# Side-chain swaps in a minibinder against ribosomal protein bS6

The binder covers a β-sheet face of bacterial small ribosomal subunit protein bS6, together with a neighboring loop, a helix and part of the C-terminal tail. It is a 77-residue, three-helix minibinder. All structures and outcomes here are computed, and none has been checked by experiment.

Target: MKTNYYEHLFIVNAVIDDEEIKATVAKYVDMLKENGCEIDEINEWGIQRLAYEIDGKRSGYYVNLYFTAAGEFIEKLERTERIDDNIMRFMTVKYDNKMKRHRELQKKGAVPEVFPEVEEETEGGSDD

Starting binder: NSREARETYWISMRRHVRKEHAPFYVVRLSYMLKHAELSEEERRLIEEIKSLLSNKDFDEEKVKEIIKELIEVLRAQ

A model of the two together, with the target as the first chain:
Amino acid sequence: MKTNYYEHLFIVNAVIDDEEIKATVAKYVDMLKENGCEIDEINEWGIQRLAYEIDGKRSGYYVNLYFTAAGEFIEKLERTERIDDNIMRFMTVKYDNKMKRHRELQKKGAVPEVFPEVEEETEGGSDD
Amino acid sequence: NSREARETYWISMRRHVRKEHAPFYVVRLSYMLKHAELSEEERRLIEEIKSLLSNKDFDEEKVKEIIKELIEVLRAQ
Repeated sequence: MKTNYYEHLFIVNAVIDDEEIKATVAKYVDMLKENGCEIDEINEWGIQRLAYEIDGKRSGYYVNLYFTAAGEFIEKLERTERIDDNIMRFMTVKYDNKMKRHRELQKKGAVPEVFPEVEEETEGGSDD
Repeated sequence: NSREARETYWISMRRHVRKEHAPFYVVRLSYMLKHAELSEEERRLIEEIKSLLSNKDFDEEKVKEIIKELIEVLRAQ
């Protein structure tokens, strides 16, 4: 089965309480593990201001994932997120060989990161 | 090389940009504007893209045109 390297981002509805946000993140991380994905990084960017209002909301909880998976899994992942009321938006980027090489070099410290880990926005505060 | 990584990102973004993805791009662009070493031309073009993406009805083709200009600026440096 062919596998590819993916970057996957999703936004959890920040209006729900912190425990439900954590459960939603855990749901998708566990889904990756249960489907044989090799997880490279899990980056919780936290509460960020949205570019524009979505369903009357101006902020959301951002999560960035890097992992290897079969293409068929991506279809299952996105279908699950599409029907999940707690997921506002999602995006998957399949990395080609050049992008994968840059990621590998960044991890080894051979090149600087283009996009350092995004810090959680303190203006929104904790959702608790 | 930071410039090569940025160029790779712009090529990927130009290929994949869609209206529903704007919330993800804006966070990345905001971080780049704040922390990355950018030329004045590069900064101006990125700020223009970010401004367009903040409108949920933005013109995808206009954004792609600016990204193309951004790639050209990077290659000329």

Each variant is made from, and compared with, the template: the best design up to that point.

## 1. Positions 1 and 26

Histidine in place of Asn1, with tryptophan in place of Val26, is predicted to strengthen binding. On helix 2, Val26 rested against target Ala51, and the larger indole also reaches target Arg49. N-terminal His1 only grazes the target. Wider coverage of the loop plausibly helps, although neither swap is isolated. This variant becomes the template.

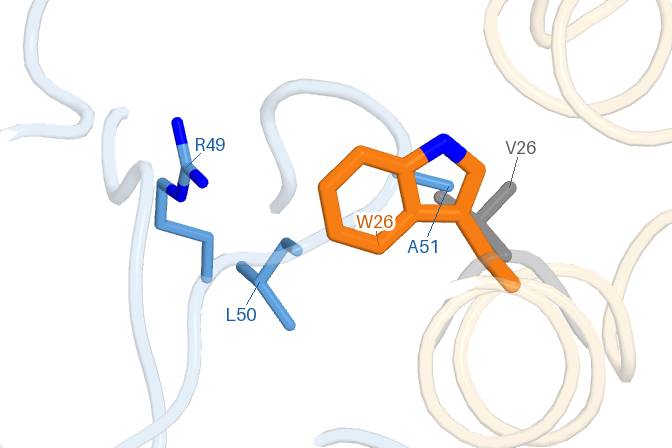
Tryptophan (orange) in place of Val26 (gray), beside target Arg49, Leu50 and Ala51 (blue). Dashes in these pictures mark polar contacts in a single prediction; the text follows the consensus of the predictions, so the two can differ.

## 2. Position 28

With threonine in place of Arg28, computed binding goes down sharply. The helix 2 arginine forms a salt bridge with target Glu7, hydrogen-bonds to target Tyr66 and lies against target Trp45. Short, uncharged threonine gives these up for contact with target Val114, which likely explains the loss.

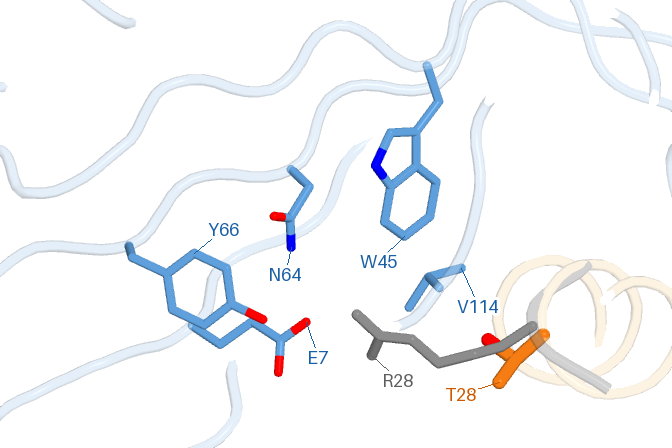
Threonine in place of Arg28, with target Glu7, Trp45, Tyr66 and Val114.

## 3. Positions 5 and 56

Glycine in place of Ala5 and glutamine in place of Lys56 make a much poorer predicted binder. Position 5 has little target contact either way, and the loop glutamine still meets target Tyr52. Binder Val27 and Arg28, however, lose target Trp45. Glycine may destabilize helix 1, but the swaps cannot be separated.

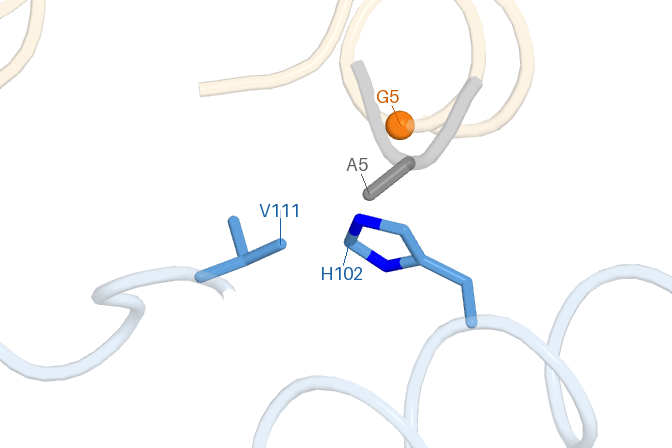
Glycine in place of Ala5, near target His102 and Val111.

## 4. Positions 16 and 25

Tyrosine in place of His16, with phenylalanine in place of Tyr25, gives a better predicted binder. On helix 1, His16 only brushed target Val93, whereas tyrosine sits against it and hydrogen-bonds to the backbone of target Lys94. Position 25 loosens its contact with target Met91. The tyrosine looks the likelier contributor, though the binder also shifts. Both swaps enter the template.

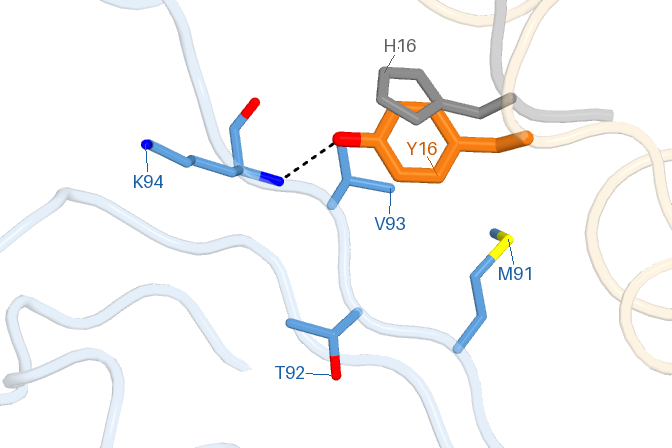
Tyrosine in place of His16, beside target Met91, Val93 and Lys94.

## 5. Position 23

Arginine in place of Pro23 is predicted to weaken binding greatly. The proline, early in helix 2, nestles against target Ile11 and makes a backbone hydrogen bond to target Tyr62. The variant cannot be placed reliably on the target, suggesting that a long, charged side chain fits this site poorly.

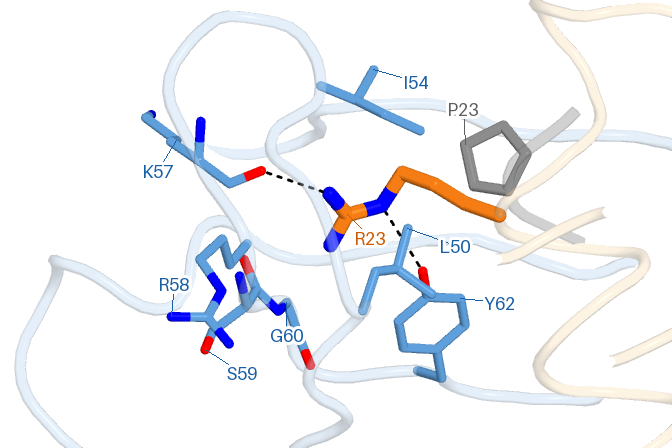
Arginine in place of Pro23, near target Leu50, Ile54 and Tyr62.

## 6. Positions 4 and 21

Computed binding goes down with aspartate in place of Glu4 and tyrosine in place of His21. Position 4 has no lasting target contact, and both rings at position 21 lean on target Met91. The contacts do not explain the decline.

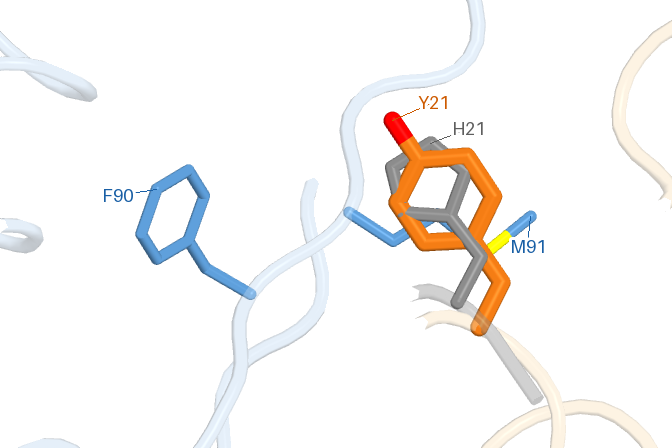
Tyrosine in place of His21, with target Phe90 and Met91.

## 7. Positions 21 and 35

Tyrosine in place of both His21 and His35 yields a poorer predicted binder. Tyr21 keeps target Met91, and Tyr35, late in helix 2, gains target Pro116. Meanwhile, binder Thr8 loses target Lys98 and binder Pro23 trades target Ile11 for Tyr52. Tyr21 is shared with the previous variant, making it a suspect, though it is never tried alone.

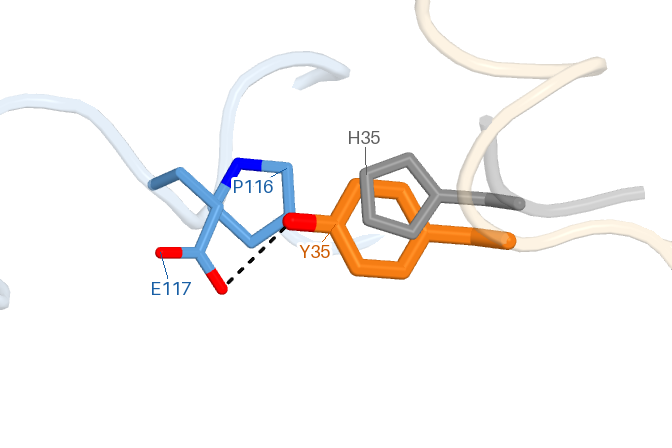
Tyrosine in place of His35, near target Pro116 and Glu117.

## 8. Position 31

Leucine in place of Tyr31 leaves predicted binding about the same. The helix 2 tyrosine lies along target Val114, Phe115 and Pro116 and hydrogen-bonds to the Phe115 backbone, while leucine only skims Pro116. These tail contacts apparently add little. The template keeps tyrosine.

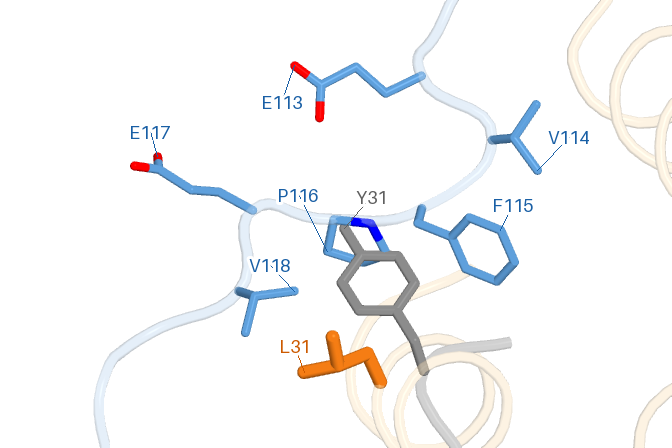
Leucine in place of Tyr31, alongside target Val114, Phe115 and Pro116.

## 9. Positions 53 and 56

Lysine in place of Leu53, with phenylalanine in place of Lys56, is predicted to weaken binding severely. In the template, Leu53 on helix 3 lightly touches target Ala51 and Tyr52, and Lys56 rests on that tyrosine. No dependable binding mode emerges for the variant. Leucine may support the helical bundle, but either swap could be responsible.

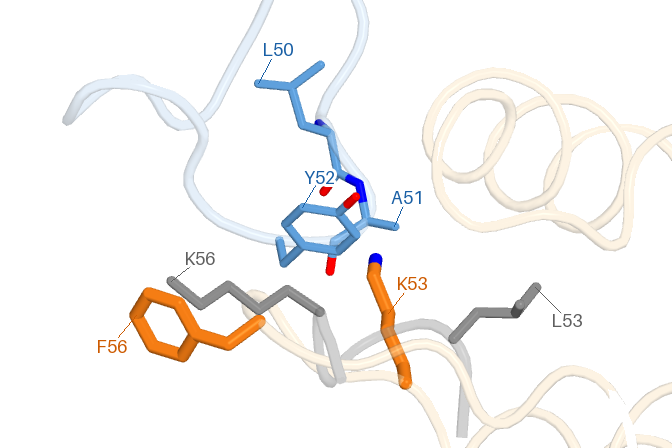
Lysine in place of Leu53 and phenylalanine in place of Lys56, overlaid on the earlier design's pose near target Leu50, Ala51 and Tyr52.

## 10. Positions 31 and 53

Alanine in place of Tyr31 and aspartate in place of Leu53 produce a far poorer predicted binder. Its position on the target is uncertain. Since leucine at position 31 gave up most tail contacts without cost, the charge at position 53 is the likelier cause, although alanine could contribute.

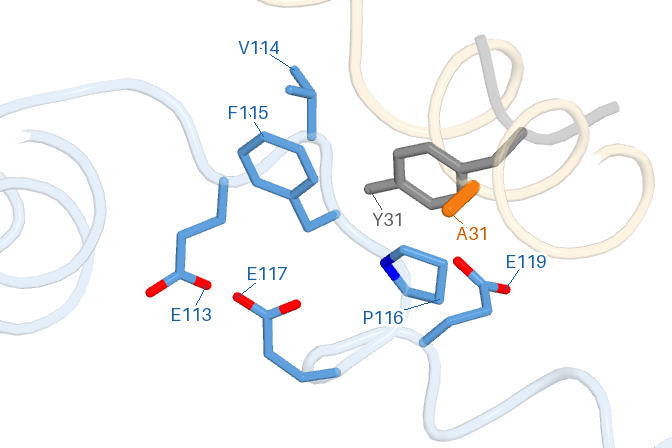
Alanine in place of Tyr31, near target Val114, Phe115 and Pro116.

## 11. Position 10

With methionine in place of Trp10, computed binding goes up. Neither side chain at this helix 1 position holds a steady target contact. The binder shifts: Val27 trades target Trp45 for Phe115, Arg28 gains target Val114, and Ser12 and Met13 lose target Met99 and Val93, respectively. The benefit seems indirect, perhaps arising from how the helices settle together. This variant becomes the template.

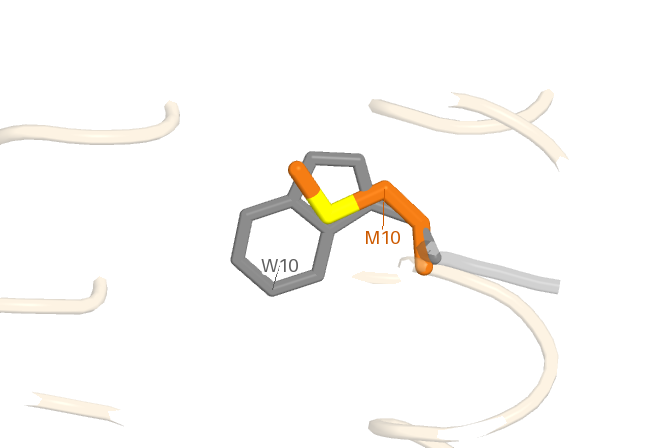
Methionine in place of Trp10, with no target residue close enough to draw.

## 12. Positions 16 and 28

Serine in place of Tyr16 and tyrosine in place of Arg28 are predicted to weaken binding greatly. Small serine loses target Val93 and the hydrogen bond to the target Lys94 backbone. Tyr28 retains target Val114 but cannot form the salt bridge with target Glu7. Both losses may count, and the second echoes the threonine variant.

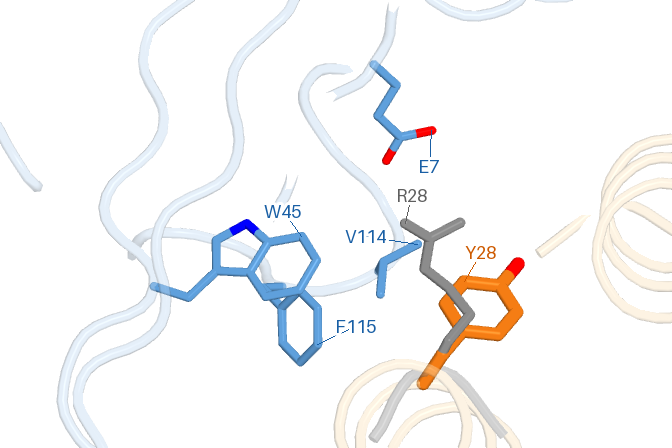
Tyrosine in place of Arg28, with target Glu7, Trp45, Val114 and Phe115.

## 13. Positions 20 and 54

Computed binding falls steeply with tyrosine in place of Glu20 and phenylalanine in place of Ser54. The original residues, on helices 2 and 3, hardly reach the target. Tyr20 now meets target Arg89 and Phe54 meets target Ala51, but the binder moves, and its Val27, Arg28 and Lys56 lose target Phe115, Val114 and Tyr52, respectively. The added bulk may disturb the fit.

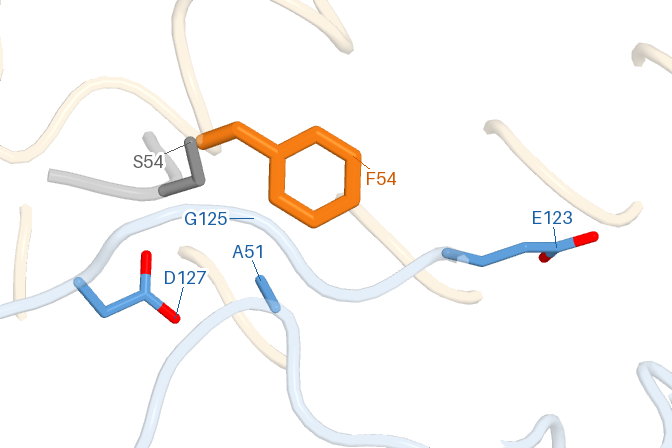
Phenylalanine in place of Ser54, with target Ala51, Glu123 and Asp127.

## 14. Position 31

Lysine in place of Tyr31 makes no appreciable difference to computed binding. It retains target Pro116 but gives up Val114, Phe115 and a hydrogen bond to the Glu113 backbone. As with leucine, the ring appears dispensable. The template is unchanged.

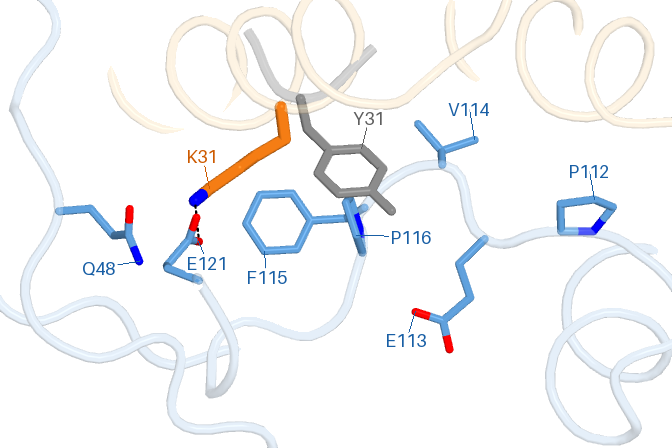
Lysine in place of Tyr31, alongside target Glu113, Val114, Phe115 and Pro116.

## 15. Positions 36 and 53

Asparagine in place of Ala36, with aspartate in place of Leu53, gives a much poorer predicted binder. Ala36 is a loop residue without stable target contact, and the variant has no reliable docked arrangement. Every variant with a charge at position 53 behaves this way, which implicates the loss of leucine without isolating it.

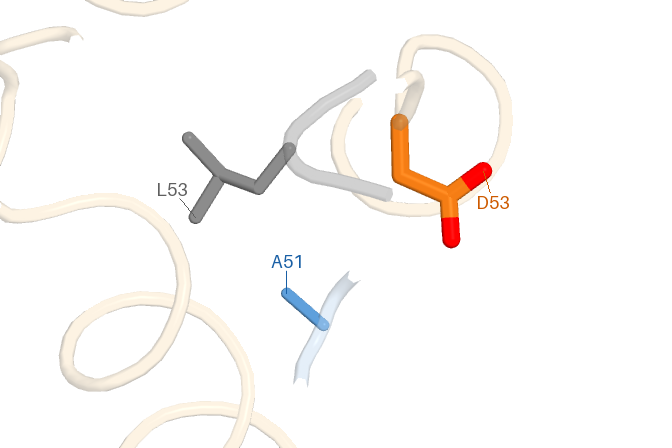
Aspartate in place of Leu53, overlaid on the earlier design's pose near target Ala51.

## 16. Positions 24 and 31

Valine in place of Phe24, with lysine in place of Tyr31, is predicted to weaken binding markedly. Phe24 fills a pocket formed by target Leu9, Phe10, Ile11, Tyr62, Arg89, Phe90 and Met91. Valine reaches only Leu9, Ile11 and Met91, the binder shifts, and Lys31 now meets target Val118. Because Lys31 alone was neutral, an underfilled pocket is the probable cause.

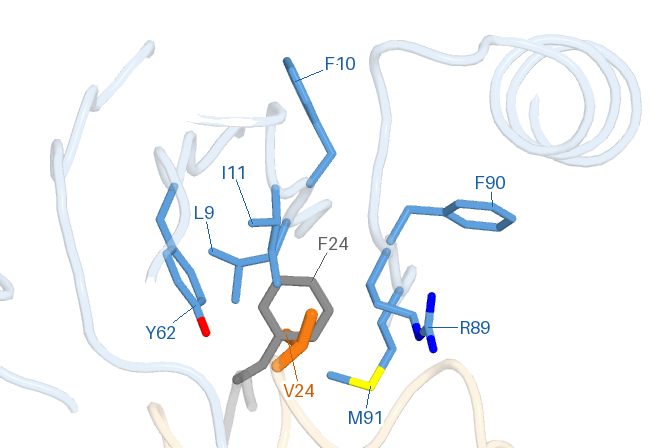
Valine in place of Phe24, among target Leu9, Ile11, Tyr62, Arg89 and Met91.

## The resulting design

Variant 11 is the best overall, carrying His1, Met10, Tyr16, Phe25 and Trp26. It is a far better predicted binder than the starting design, and its interface is modelled with confidence.

Final binder: HSREARETYMISMRRYVRKEHAPFFWVRLSYMLKHAELSEEERRLIEEIKSLLSNKDFDEEKVKEIIKELIEVLRAQ

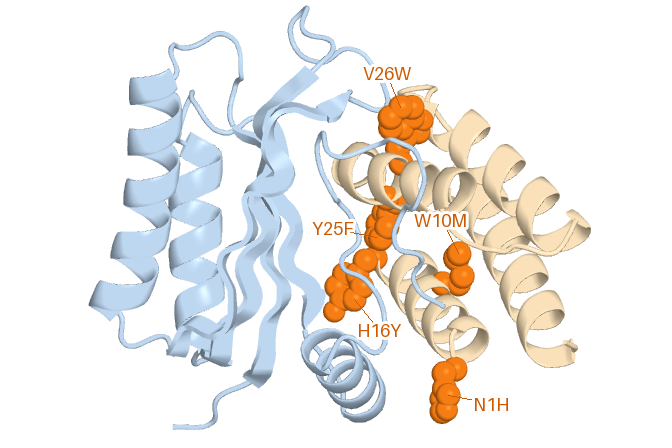
The final complex, with the target pale blue, the binder pale orange and side chains that differ from the start as orange spheres.

## What the target wants

The predictions favor an interface centered on binder helix 2: a large aromatic at position 24 for the pocket around target Leu9, Ile11 and Met91, compact proline at 23, and arginine at 28 to pair with target Glu7. With less certainty, since both arrived in paired swaps, they favor tryptophan at 26 over target Arg49 to Ala51, and tyrosine at 16 against target Val93 and the Lys94 backbone. Away from the target, methionine is preferred to tryptophan at 10, while position 31 accepts tyrosine, leucine or lysine.

The predictions argue against shrinking Phe24, removing the charge of Arg28 or putting arginine at 23. Paired swaps also caution against a charge at 53, tyrosine at 21, and bulky rings at 20 and 54 together.